User: How can a small binder cover a surface where greasy side chains lie among charged ones, without stranding those charges away from water? My target is a YunC family protein from Desulfonatronospira sp., possibly one domain of it, and the binder has 74 residues.

Target: MEECGQVIIDGKTYRYVDFPTPRTKLLVIRGGKGILGCGYFNMSVAEKIDEALAIVRGVQSVEDMLEAEVRKVSPAARELGVTPGMTGRQAMQLMA

Starting binder: GKSEKEIVKEFEKSLEIAEKDVEKVENAEDVENVEIKFWKLLLKYLDNEKLMEKFSKRLKKLAYKIGLKIEEYQ

Here is the predicted structure of the unmutated complex.
Amino acid sequence: MEECGQVIIDGKTYRYVDFPTPRTKLLVIRGGKGILGCGYFNMSVAEKIDEALAIVRGVQSVEDMLEAEVRKVSPAARELGVTPGMTGRQAMQLMA
Amino acid sequence: GKSEKEIVKEFEKSLEIAEKDVEKVENAEDVENVEIKFWKLLLKYLDNEKLMEKFSKRLKKLAYKIGLKIEEYQ
């Protein structure tokens, strides 16, 4: 598995990273307006820098992230319509 | 705007600062401060193919070190 690359979501190409970390992984997909990330990401940081962040958990790959349930959503991501309970794919569509 | 060469140079300077800061972490506030710097680096990295080509190993290593500090100072 490449440590970084591209994923296609609904015909659009997005960049991602998949780096090992002590506990889990740094998994993140970069959208045009925000990021879909794993538990590595600190919601307090997202709030401080006013970034759109949707967090999913229990994921081992970028593909897992698209099917996983969004658990936490930053204020900037909520303004884009992202809510907990939607899929990572749905969140990425709103953050495209 | 900035040239690609300037973007790379500025990124490397910011990366060097974050790399030094993670080694100086002594509390949870220090961890969050380096997380902020890392997040800014990560966004620029994801938005620029040249940065992804040049700094993959260093950014990966920094992400791992920050992960260790997150665990230590939770």

Expert: Generally, it needs nonpolar packing interspersed with polar partners. Here the binder's second and third helices lie across target strands, loops and a helix. All structures and mutation effects are inferred from computation, not measured. Each mutant is built on and compared with the reference, the best design so far.

User: What does L46Q+L59F do? Binder L46 lies against target R15, Y16 and R30, with a backbone hydrogen bond to R15, and L59 rests on target F19.

Expert: The pair is predicted to be very harmful. Q46 keeps the backbone bond but packs against target V17 and R30, while F59 hardly reaches F19. Poorer packing at either position could be responsible.

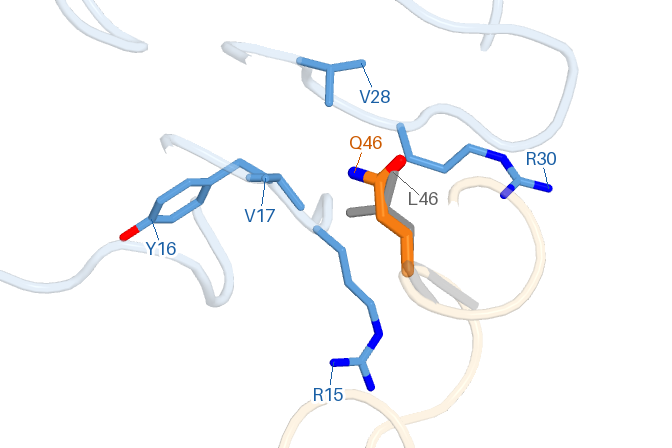
L46Q is shown near target R15, Y16 and R30, with the old side chain gray, the new one orange and target residues blue. Dashes in these pictures mark polar contacts in a single prediction; only those that persist from model to model count as bonds in the text.

User: And E35S+L46F? Besides replacing that leucine, it changes binder E35, which hydrogen-bonds to target N42.

Expert: This mutant is predicted to bind far worse. F46 adds target V17 and V28 to its contacts, while S35 touches target F41 and loses the hydrogen bond. The missing bond or the ring's bulk may outweigh the added packing.

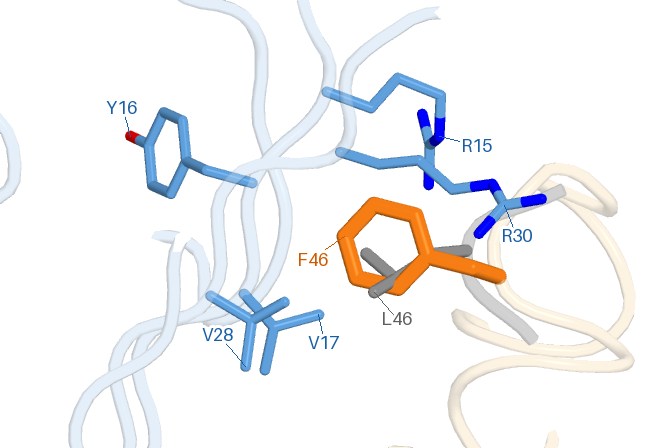
L46F appears among target R15, Y16, V17, V28 and R30.

User: What about L46V alone, at the same spot by target R15, Y16 and R30?

Expert: It is expected to hurt. Valine keeps the backbone bond but trades target Y16 for V17, and binder M52 loses target R15. The shorter, branched side chain probably fits less well than leucine.

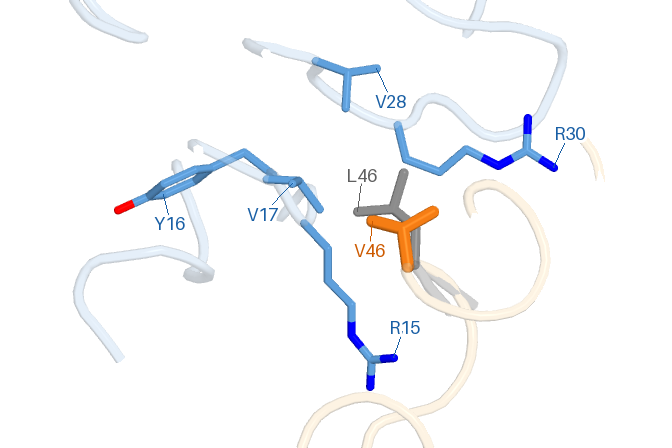
L46V sits beside target R15, Y16, V17 and R30.

User: Binder F38, on the second helix, contacts target L26 and Y40. How does F38Y fare?

Expert: It is predicted to bind more weakly. Y38 retains L26 but loses Y40, suggesting that the extra hydroxyl is awkward to accommodate here.

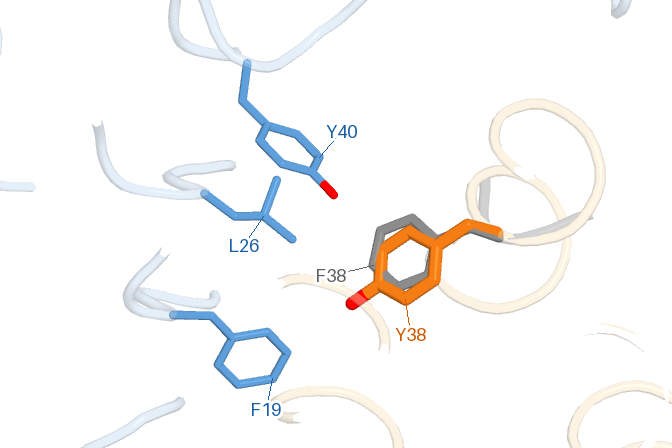
F38Y is drawn with target F19, L26 and Y40.

User: What happens with D47M+G67I? Binder D47 makes a salt bridge to target R30 and a backbone hydrogen bond to target R15, while G67 only grazes target P22 and Y40.

Expert: The predicted effect is strongly negative. M47 keeps the backbone bond and touches R30 but cannot pair with its charge. I67 meets target L26 and Y40, and binder F38 loses Y40. Both the lost charge and crowding are plausible causes.

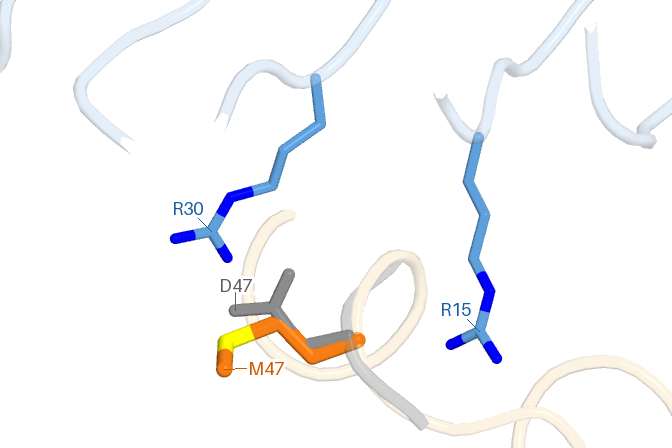
D47M is shown beside target R15 and R30.

User: Binder E32 hydrogen-bonds to target S44 and forms a salt bridge with target K48. What does E32K do?

Expert: It is expected to hurt greatly. K32 makes neither interaction and merely brushes target S44 and V45, and binder E35 loses its bond to target N42. The likely problem is a positive charge placed near the target's own lysine.

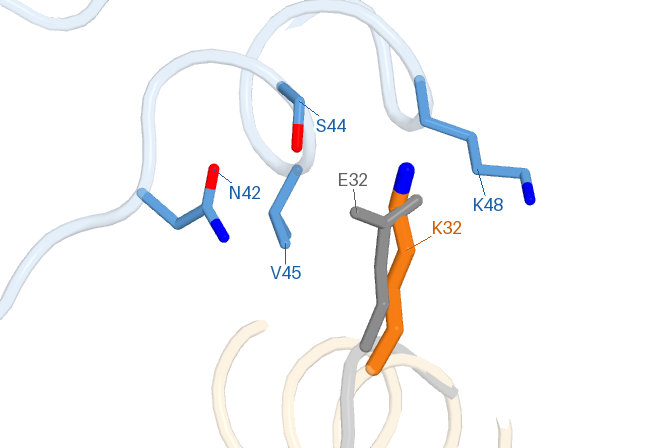
E32K appears with target N42, S44, V45 and K48.

User: How about K37L+E71W? Binder K37 has no steady target contact, and E71 lies against target R23 in a salt bridge.

Expert: This mutant is predicted to bind better and becomes the reference. W71 packs against R23 without the salt bridge, while L37 still has no steady partner. Binder Y45, L46 and I70 gain target C4, V28 and Y40, respectively. An aromatic face can interact well with arginine, and leucine may support the helix, but neither mutation can take the credit alone.

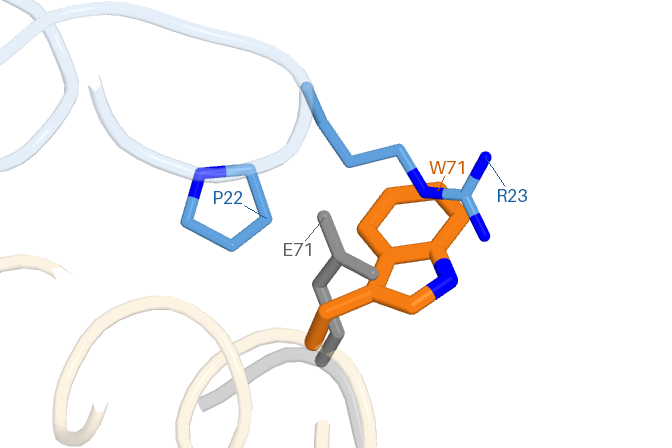
E71W is drawn next to target P22 and R23.

User: From that reference, what does E35T+W39Q do? Binder E35 bonds to target N42, and W39 spans target I35, F41, V45, A46, I49, E51 and L53.

Expert: It is predicted to bind much more weakly. Q39 retains only F41 and V45, and T35 touches V45 instead of bonding to N42. Glutamine probably covers this mostly nonpolar pocket poorly, though the lost bond may also matter.

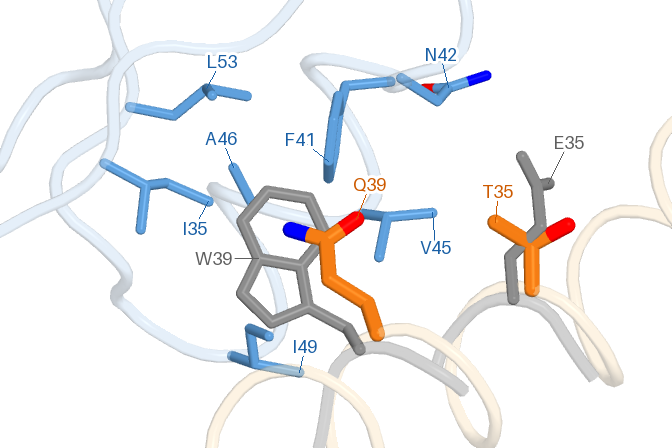
W39Q and E35T are shown near target F41, N42, V45 and I49.

User: And D47P, replacing the aspartate that engages target R15 and R30?

Expert: A large negative effect is predicted. The backbone bond survives, but the R30 salt bridge goes, and binder Y45 and L46 lose packing with target C4 and R15, respectively. The missing charge may be compounded by proline's constraint on the backbone.

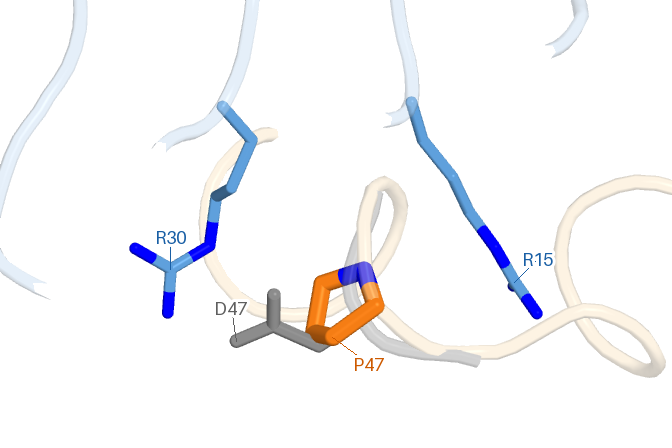
D47P sits by target R15 and R30.

User: What about L46D+G67F? Binder L46 now contacts target R15, Y16, V17, V28 and R30, and G67 skims target P22 and Y40.

Expert: Together they are predicted to be very harmful. The binder cannot be placed reliably on the target, so there are no trustworthy contacts to explain why.

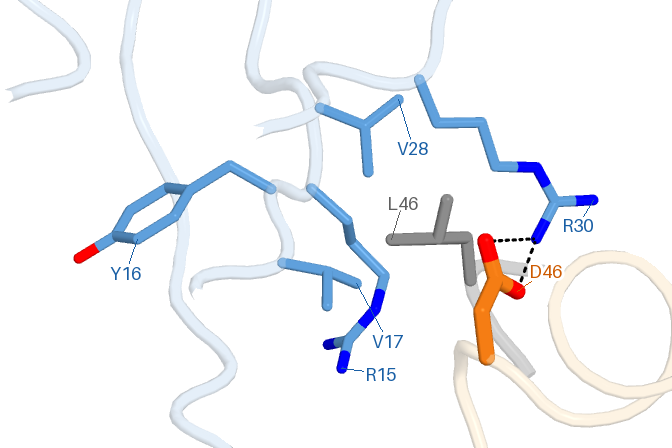
L46D is drawn with target R15, Y16, V17, V28 and R30.

User: G67L+W71E changes that glycine too, and restores glutamate where W71 meets target R23. What follows?

Expert: The mutant is predicted to bind far worse. E71 regains its salt bridge and L67 reaches target R23 and Y40, but binder K60, L68 and I70 lose target P20, P22 and Y40, respectively. Bulk at 67 may displace the third helix, although that cannot be separated from losing the tryptophan.

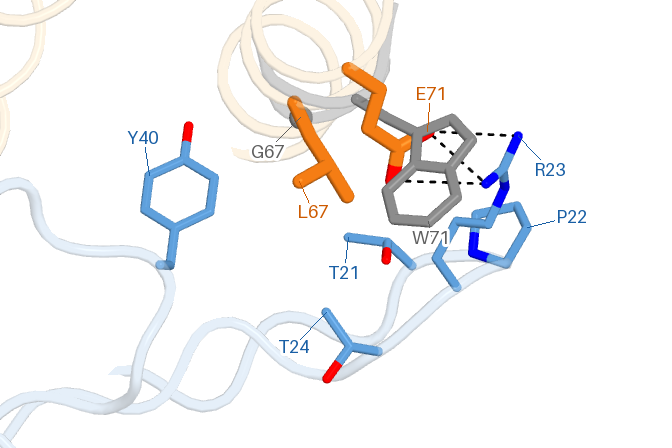
G67L and W71E appear near target P22, R23 and Y40.

User: How does K60V+A63V fare? Binder K60 forms a salt bridge with target E3 and touches target F19 and P20, while A63 makes a backbone hydrogen bond to target Y40.

Expert: These mutations are expected to hurt considerably. V60 loses E3. V63 keeps its bond and adds packing against target F19, L26 and Y40, but binder F38 loses Y40. The broken charge pair, crowding by V63, or both may be responsible.

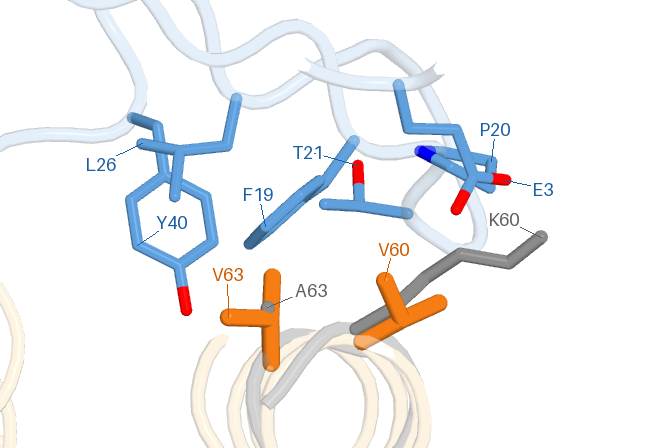
A63V and K60V are shown with target E3, F19, P20, L26 and Y40.

User: What does L46D do alone, given leucine's contacts with target R15, Y16, V17, V28 and R30?

Expert: Its predicted effect is negative. D46 forms a salt bridge with R30 but gives up the packing and backbone bond, and binder W39 loses target I35 and L53. A charge pair apparently cannot replace leucine's fit.

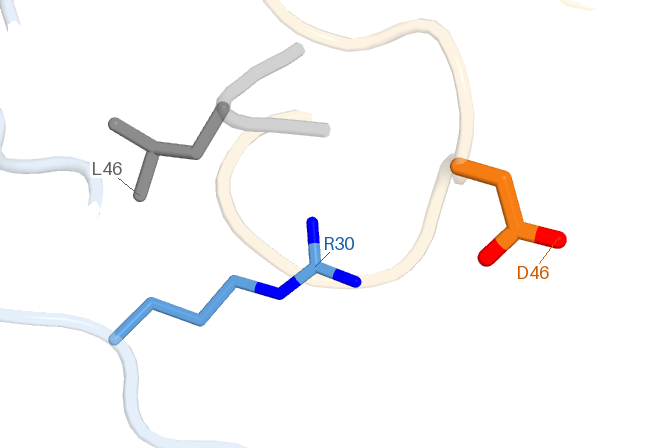
L46D is shown by target R30, with the old binder laid onto the new pose.

User: Binder W71 rests against target R23. What about W71Y?

Expert: It is predicted to be harmless, with no clear gain, so the reference keeps tryptophan. Y71 also lies against R23, suggesting that either aromatic ring suits this arginine.

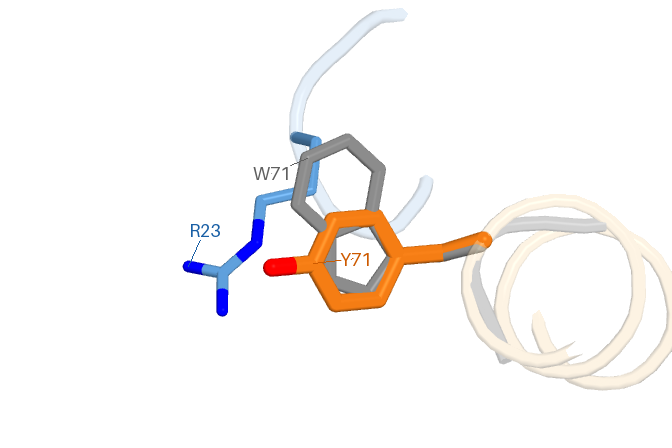
W71Y appears beside target R23.

User: And L43G+I66M? Binder L43 contacts target R30 and E51, whereas I66 scarcely meets target Y40.

Expert: This pair is predicted to bind much more weakly. G43 hardly reaches R30, and M66 remains marginal. Glycine removes packing and tends to destabilize helices, making it the likelier cause, though it is not tested alone.

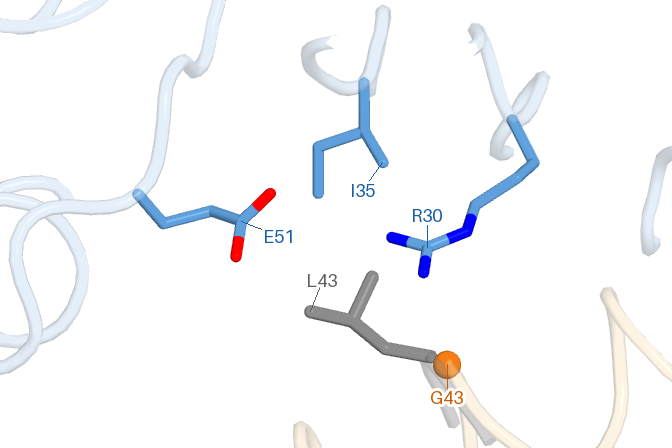
L43G is drawn with target R30, I35 and E51.

User: What happens with F38L+D47E? Binder F38 touches target L26 and Y40, and D47 engages target R15 and R30.

Expert: The predicted effect is strongly negative. L38 keeps only Y40, and E47 preserves the R30 salt bridge but loses the backbone bond to R15. Both substitutions retain the general chemistry, so shape and reach probably matter at one or both positions.

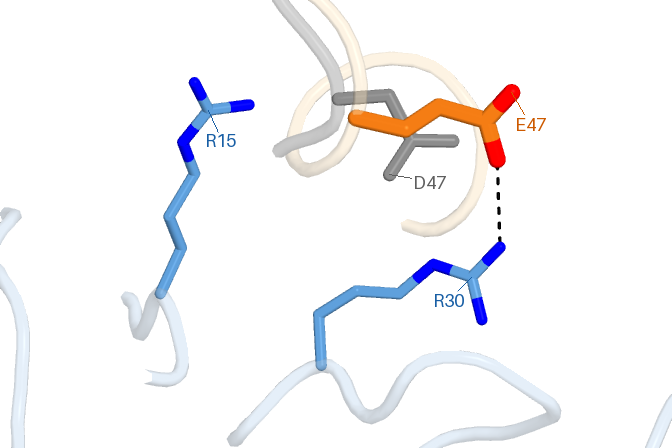
D47E is shown near target R15 and R30.

User: How about F38L+S56D, pairing that phenylalanine change with one at binder S56, which grazes target F19?

Expert: It is expected to hurt badly. L38 again loses target L26, D56 gains nothing, and binder E35 loses its bond to target N42. F38L is a shared suspect in these two mutants, but neither isolates it.

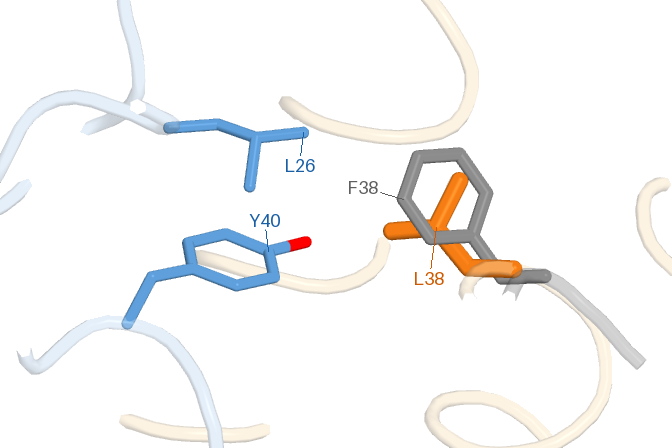
F38L sits beside target L26 and Y40.

User: What does W39M do? Binder W39 occupies the pocket of target I35, F41, V45, A46, I49, E51 and L53.

Expert: It is predicted to bind more tightly and becomes the reference. M39 keeps those contacts except I35 and L53. Binder K40 and L42 gain target I49 and V28, respectively, while binder E32 gains a hydrogen bond to target N42 and loses packing against target K48. Flexible, nonpolar methionine may cover the pocket while letting its neighbors settle against the target.

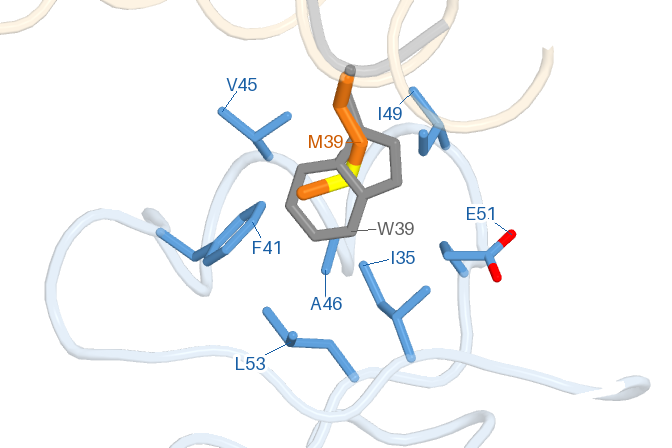
W39M appears among target I35, F41, V45, A46, I49, E51 and L53.

User: Which design is best overall?

Expert: The one carrying K37L+W39M+E71W. It is predicted to bind far better than the start, and its interface is modelled with confidence.

Final binder: GKSEKEIVKEFEKSLEIAEKDVEKVENAEDVENVEILFMKLLLKYLDNEKLMEKFSKRLKKLAYKIGLKIWEYQ

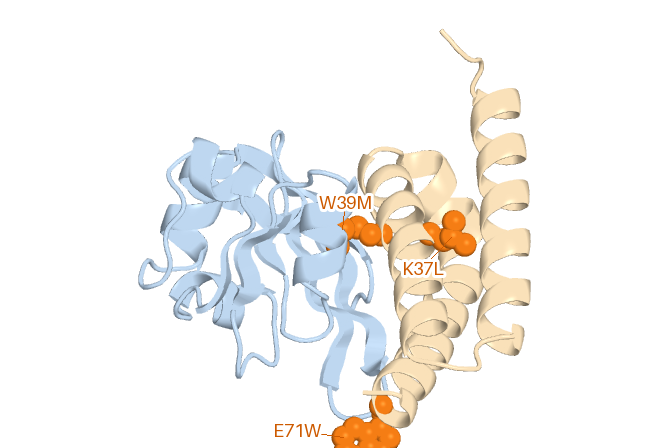
The whole final complex shows the target in pale blue and the binder in pale orange, with side chains that differ from the start as orange spheres.

User: What does this target want from a binder?

Expert: The predictions favor well-fitted nonpolar side chains along the binder's second helix: methionine at 39 against target F41, V45, A46 and I49, phenylalanine at 38 against target L26 and Y40, and leucine at 46 on the target's strands. Leucine at 43 probably contributes too.

Around these, they favor binder E32 paired with target K48 and binder D47 with target R30. Binder E35 with target N42, and binder K60 with target E3, also look worth keeping, though that evidence comes from double mutants. At 71, tryptophan and tyrosine serve about equally against target R23, but tryptophan's gain is seen only together with K37L.

The predictions argue against a positive charge at 32, tyrosine at 38, valine or aspartate at 46, and proline at 47. Less directly, they discourage leucine at 38, glutamine at 39, glycine at 43, and added bulk at 63 or 67, where new contacts come with losses at other binder positions.